# Interface mutations in a nanobody designed against a bacterial putative addiction module antidote protein

Target sequence: MELKEFDIADYLDSPEVIAEYLSQILEDGDPAELVDALGDVARATGMSHIAELTGLGRESLYKTFKEGTQPRFDTVVKVLKAAGLQLTIVPARHARASGGSSQGLG

Starting nanobody (VHH) sequence: EVQLVESGGGLVQPGRSLTLSCAASGFTSSSGAMGWYRQAPGKQRELVAAIKHKFIFYADSVKGRFTISRDNAKNSIYLQMNSLRPEDTALYYCARLDYSDGDDEDVWGQGTQVTVSS

Structure prediction before any mutation:
Amino acid sequence: MELKEFDIADYLDSPEVIAEYLSQILEDGDPAELVDALGDVARATGMSHIAELTGLGRESLYKTFKEGTQPRFDTVVKVLKAAGLQLTIVPARHARASGGSSQGLG
Amino acid sequence: EVQLVESGGGLVQPGRSLTLSCAASGFTSSSGAMGWYRQAPGKQRELVAAIKHKFIFYADSVKGRFTISRDNAKNSIYLQMNSLRPEDTALYYCARLDYSDGDDEDVWGQGTQVTVSS
Repeated sequence: MELKEFDIADYLDSPEVIAEYLSQILEDGDPAELVDALGDVARATGMSHIAELTGLGRESLYKTFKEGTQPRFDTVVKVLKAAGLQLTIVPARHARASGGSSQGLG
Repeated sequence: EVQLVESGGGLVQPGRSLTLSCAASGFTSSSGAMGWYRQAPGKQRELVAAIKHKFIFYADSVKGRFTISRDNAKNSIYLQMNSLRPEDTALYYCARLDYSDGDDEDVWGQGTQVTVSS
């Protein structure tokens, strides 16, 4: 009998936790890590549910979120929506030097 | 072939520190979870700490004393063990865990012994 293995999906149990997980990955800007993390989110949300929403088979979903793939953006949006999230765009203010005072520096 | 090699174990006095290292080779994917497990004499192997992307888990018995970290450039994970206690005495294993549907296998190292004795 094998020991209980760690599976991050067991800890992705609310939209707030999922948002934090994905946001921390996005801070570094590595798209391959984001694709893999979306697979974790899909497993936590329910692969059968995600398959229904995306129109993909479960086996296809595992392949879709394997590291090194490039899932369609509408598939990404559907997974996020199923997990109780929405995408929001905010300005990148910390790198700007024009137009006045800096924001976020204290 | 993926291999994991642990190092850094040894005999230390209570209250001291050790750093364990786990070097991975033969990786074809960076997406798996990595972790440290330990097995004390007469006990079951238990999860100590795990890391995947930015998510980190610690067992309650080590929280605040142990720190897991990962260096992707070196394909390595580390376990910094501070304030060591005799009950931390165990064989420590590094593991890579993956949850792909039937295609991947867990990979385990041979283990490195940590002995904390007064």

The site on the antidote protein combines a hydrophobic patch (F6, I8, Y11, Y21 and I25) with acidic helix residues (D28, E33, D36 and D40) and the loop glutamates E5 and E67. In the starting binder, CDR2 spans the patch and the acidic helices, CDR1 reaches E67, and the framework and CDR3 meet the segment around F6. Numbering is sequential along each chain.

All structures are predictions, and each outcome is computed from the modelled interface rather than measured. Each design is made from, and compared with, the best one so far, called the working design.

## CDR1, CDR2 and the edges of the site

Design 1 carries A33V/K54V, and predicted affinity falls. Binder A33 originally rests against target F6, while binder K54 lies along Q24 and forms a salt bridge with D28. Valine could crowd the first site and cannot supply the charge at the second, but the variant has no reliable pose in which to check either idea.

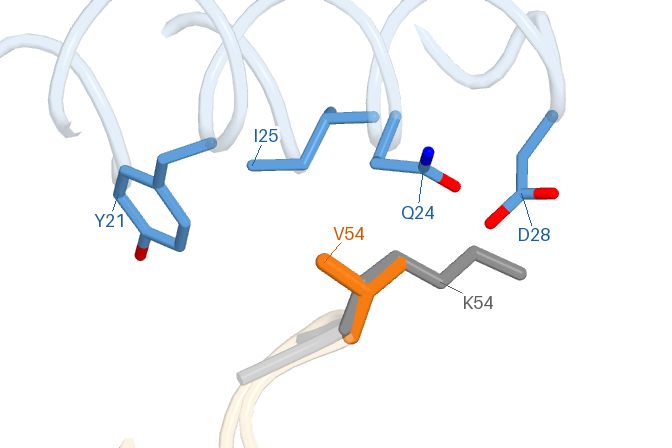
K54V beside target Y21, Q24, I25 and D28, with the old side chain in gray, the new one in orange and target residues in blue. The close-ups each come from a single predicted structure, whose polar contacts are dashed; a bond that most other predictions lack is treated as absent in the text.

Design 2, S30H/H53Q, is predicted to be deleterious. Binder S30 hydrogen-bonds to target E67, and binder H53 sits against Y21 and I25 while hydrogen-bonding to E33 and D36. Glutamine may suit this partly hydrophobic, partly acidic site less well than a polar ring. The variant cannot be placed with confidence, however, and either mutation could be responsible.

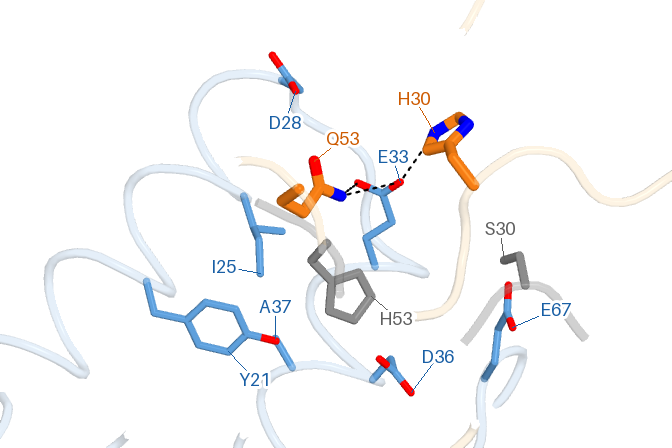
S30H/H53Q with target residues including Y21, I25, E33, D36 and E67.

With S30I/F57H, design 3 is expected to be a stronger binder and becomes the working design. Binder H57 keeps the phenylalanine's contacts with target F6 and Y11, using a smaller, more polar ring. I30 makes no consistent contact, the hydrogen bonds from binder positions 29 and 30 to E67 disappear, and binder S31 leaves D36. These contacts do not explain the gain.

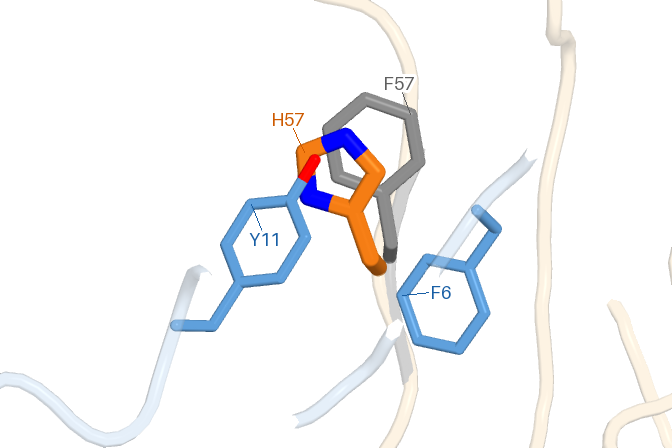
F57H beside target F6 and Y11.

Design 4 introduces A50T/D101A, and predicted affinity falls sharply. In the working design, binder A50 touches target F6 and binder D101 touches Y62. The variant yields no dependable pose. One plausible reading is that branched threonine needs more room than F6 leaves, although its effect is not separated from that of D101A.

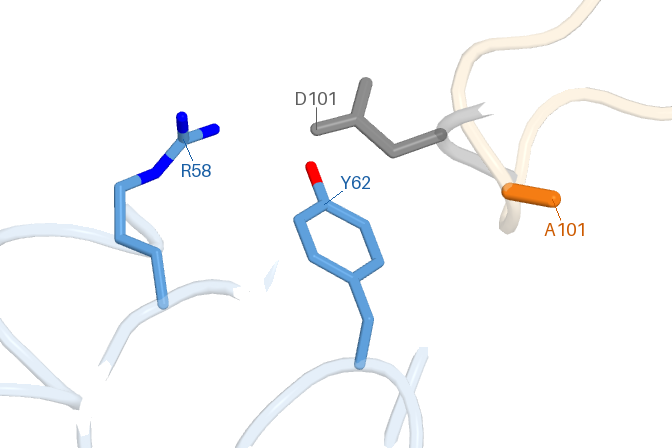
D101A near target R58 and Y62, with the variant laid onto the earlier design's pose.

Design 5, I30S/D106T, is predicted to be neutral and is not retained. Serine restores a hydrogen bond to target E67. Threonine replaces a negative charge near target E5 with a hydrogen bond and packing, and the framework gains contacts with target M1 and L3. The two mutations may offset each other, or each may matter little.

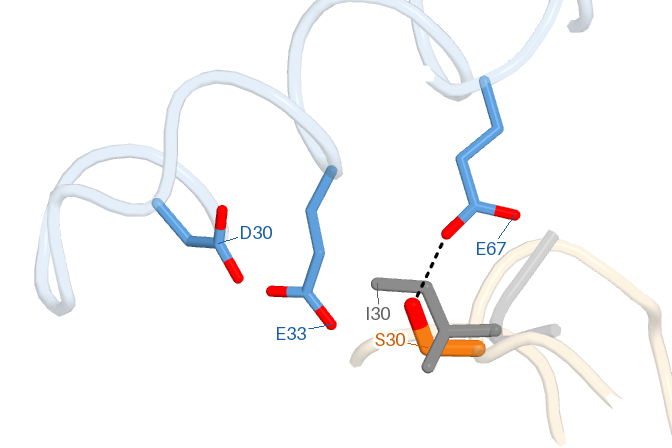
I30S near target D30, E33 and E67.

S31A/K54Y makes design 6 a weaker predicted binder. Binder position 31 only grazes the target with either side chain. Y54 keeps the lysine's packing against target Q24 and I25 but trades the D28 salt bridge for an uncharged contact. Losing that charge pair may account for the decline, even though binder S29 regains its hydrogen bond to E67.

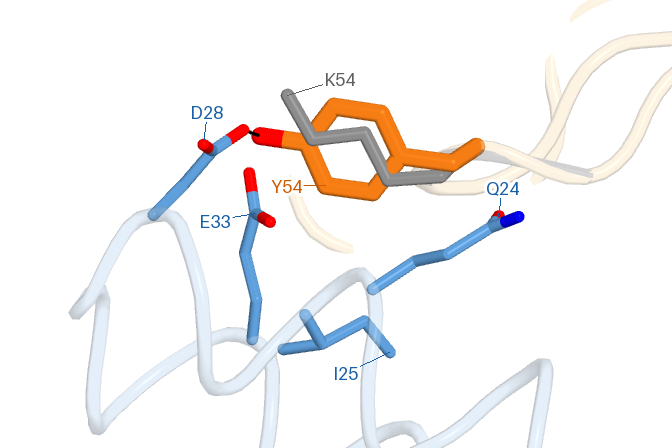
K54Y beside target Q24, I25, D28 and E33.

## The segment around target E5 and the acidic helices

For design 7, L97I/Y99G, predicted affinity is essentially unchanged, so the working design stays. Binder I97 keeps target E5 but loses F6. Glycine gives up the tyrosine's packing against target D7 and R43 and forms a backbone hydrogen bond to R43, which may partly compensate. Packing of binder K52 on D40 and of binder D101 on Y62 also lapses.

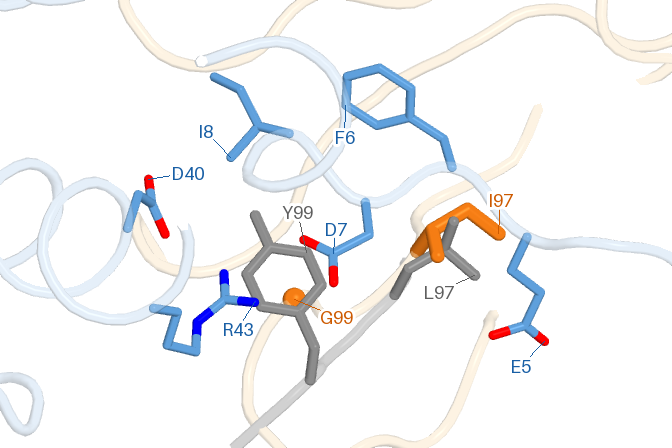
L97I/Y99G with target E5, F6, D7, I8, D40 and R43.

Design 8 combines D104L/D106T, and predicted affinity rises. Binder D104 has no consistent partner, whereas leucine lies against target E5. T106 packs and hydrogen-bonds with the same glutamate, while binder D101 loses Y62. Removing two negative charges and adding contact plausibly suits this acidic segment, though neither mutation is tested alone. Both are carried forward.

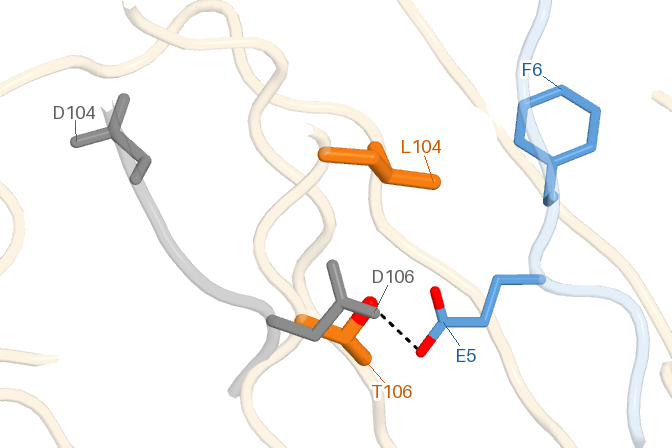
D104L/D106T beside target E5 and F6, with the old binder laid onto the new pose.

Design 9, S31Y/H53K, is expected to be a weaker binder. Y31 reaches further than serine, adding target A32, E33 and a hydrogen bond to D30. K53 forms salt bridges with target D28 and E33 but loses the histidine's contacts with Y21 and D36. The binder also shifts, breaking the hydrogen bond from its Y37 to the backbone of target F6. This rearrangement may cost more than the new contacts return.

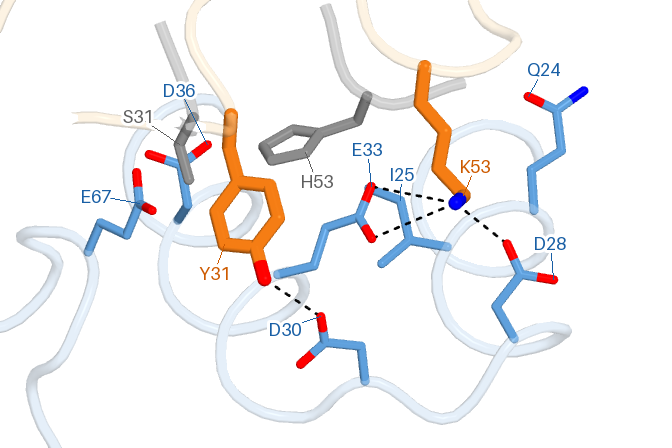
S31Y/H53K with target residues including D28, D30, E33, D36 and E67.

In design 10, L97I/T106E is predicted to be beneficial, and both mutations enter the working design. The local contacts do not show why. I97 loses target F6, and E106 replaces a hydrogen bond to E5 with a nearby like charge. Elsewhere, binder I30 gains target E33, while S31 loses a hydrogen bond to target E67 and Y99 leaves target R43.

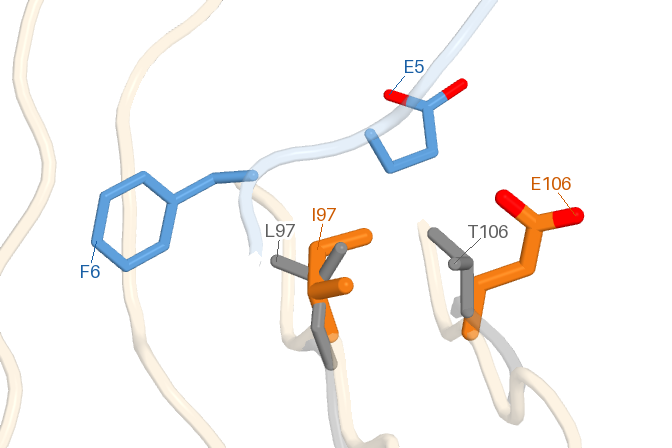
L97I/T106E beside target E5 and F6.

Design 11 pairs H53K/K54Y, and predicted affinity holds about level. Here K53 preserves the histidine's packing and forms salt bridges with target E33 and D36. Y54 replaces the D28 salt bridge with packing and a hydrogen bond. Moving the positive charge by one position may keep CDR2 matched to the acidic helices, unlike its removal in design 6. The pair is not adopted.

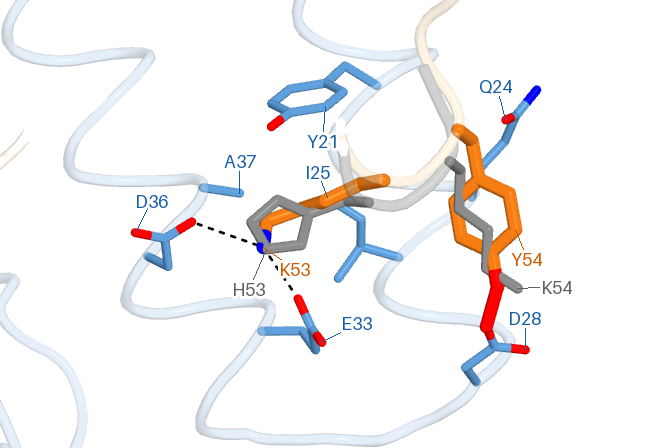
H53K/K54Y with target residues including Y21, I25, D28, E33 and D36.

## The hydrophobic patch and its neighbours

Design 12, H53Y/F55I, is predicted to be deleterious. Y53 retains a hydrogen bond to target D36 but no longer packs against D36 or A37. Binder F55 spans target F6, I8, Y11 and Y21, whereas isoleucine reaches only I8 and Y21. Reduced coverage of this aromatic cluster is a likely contributor.

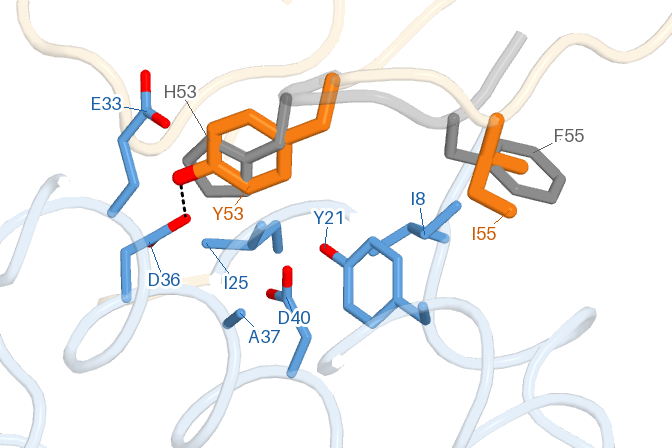
H53Y/F55I with target residues including I8, Y21, I25, E33 and D36.

With A50W/F55W, design 13 is expected to be a much weaker binder. W50 extends beyond the alanine's contact with target F6 to I8 and Y11. W55 loses F6 and Y11 and lies against target I8, V17 and Y21. The two large rings may compete for one patch, with W50 displacing its neighbour.

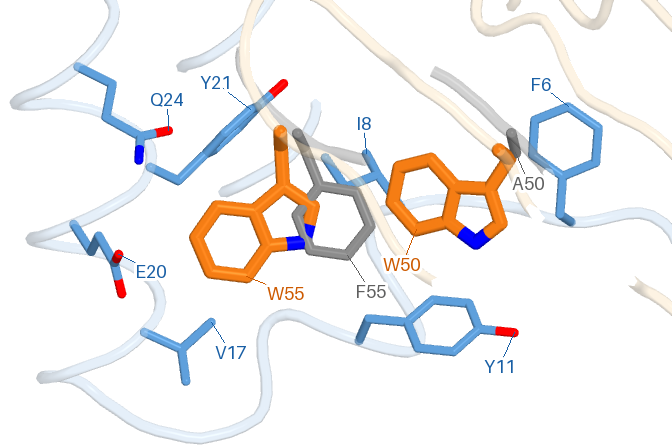
A50W/F55W with target residues including F6, I8, Y11, V17 and Y21.

Design 14 carries S29L/H53K, and predicted affinity falls steeply. In the working design, binder S29 only brushes target E67, while H53 fits among Y21, I25, E33, D36 and A37. No trustworthy pose emerges for the variant, so the cause is unresolved. Lysine at 53 is tolerated alongside Y54 in design 11, suggesting that its surroundings or S29L matter here.

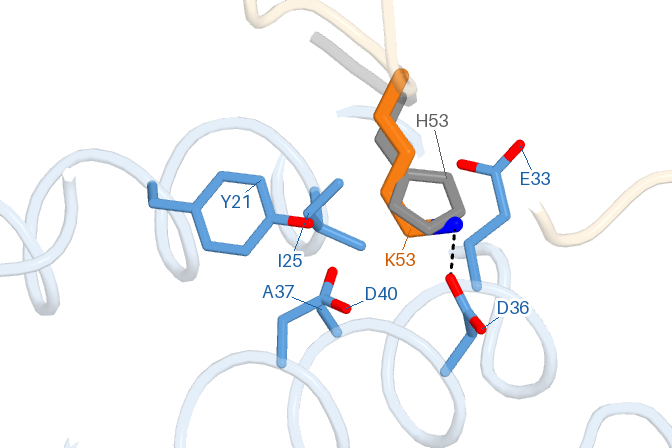
H53K among target Y21, I25, E33, D36, A37 and D40.

F55W/Y99N lowers predicted affinity in design 15. With A50 in place, W55 reaches the same target residues as phenylalanine. N99 still touches target D7 but lacks the tyrosine's hydrogen bond to the E5 backbone, and binder H53 loses A37. Either the missing bond or the larger ring at 55 could contribute.

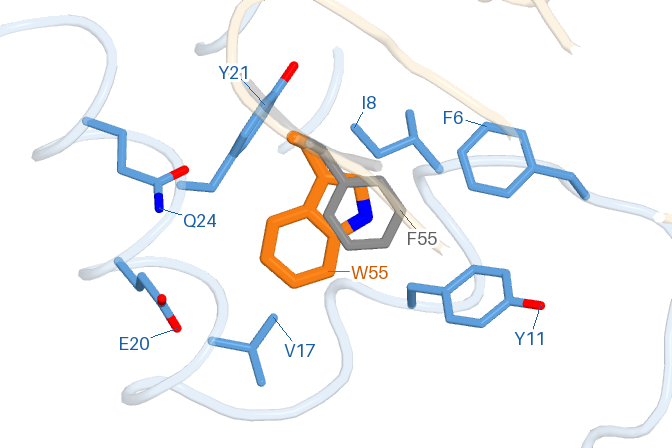
F55W with target residues including F6, I8, Y11 and Y21.

Design 16, H57Y/Y99L, is predicted to be deleterious. Either ring at binder position 57 contacts target Y11. L99 loses the hydrogen bond to the E5 backbone and only skims D7, R43 and Y62. Leucine may be a poor match for this polar edge, where both tyrosine and the glycine of design 7 find a hydrogen bond, but an effect of H57Y cannot be excluded.

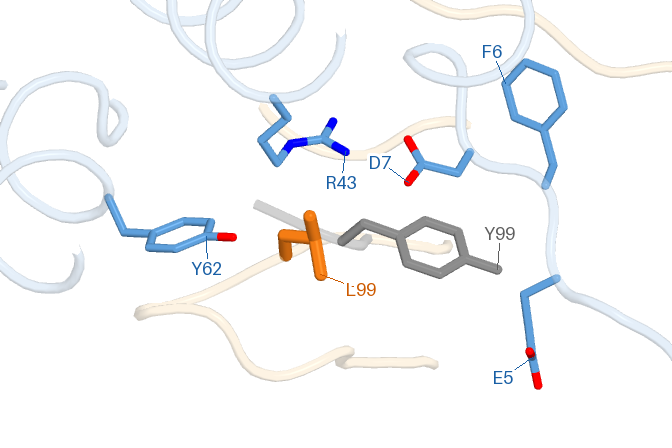
Y99L near target E5, F6, D7, R43 and Y62.

## The whole interface

The best design overall is design 10, which differs from the start by S30I/F57H/L97I/D104L/D106E. Its predicted affinity is far higher than that of the start, and its interface is modelled with moderate confidence.

Its sequence is: EVQLVESGGGLVQPGRSLTLSCAASGFTSISGAMGWYRQAPGKQRELVAAIKHKFIHYADSVKGRFTISRDNAKNSIYLQMNSLRPEDTALYYCARIDYSDGDLEEVWGQGTQVTVSS

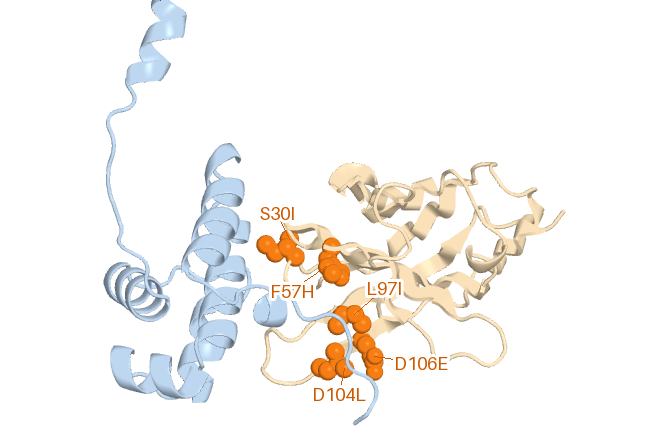
The whole final complex, with the target in pale blue, the binder in pale orange and side chains that differ from the start as orange spheres.

The predictions favor a binder that covers the target's hydrophobic patch without crowding it. This means phenylalanine at 55, a ring such as histidine at 57, and alanines at 33 and 50 beside target F6. Designs that enlarge either alanine or replace F55 fare worse, although each carries a second mutation.

At the acidic helices, the models favor packing combined with positive charge: binder K52, which is never varied, pairs with target D36 and D40, H53 bridges hydrophobic and acidic residues, and K54 pairs with D28. K53/Y54 is a comparable arrangement, but the other tested changes at 53 or 54 occur in designs with lower predicted affinity and are best avoided.

Around target E5, the favored binder offers I97 and L104 for packing, with Y37 and Y99 hydrogen-bonding to the target backbone. Leucine and asparagine at 99 appear less suitable. Hydrogen bonds from CDR1 side chains to target E67 seem dispensable, and binder position 106 follows no simple charge rule, since the best design keeps a glutamate close to E5.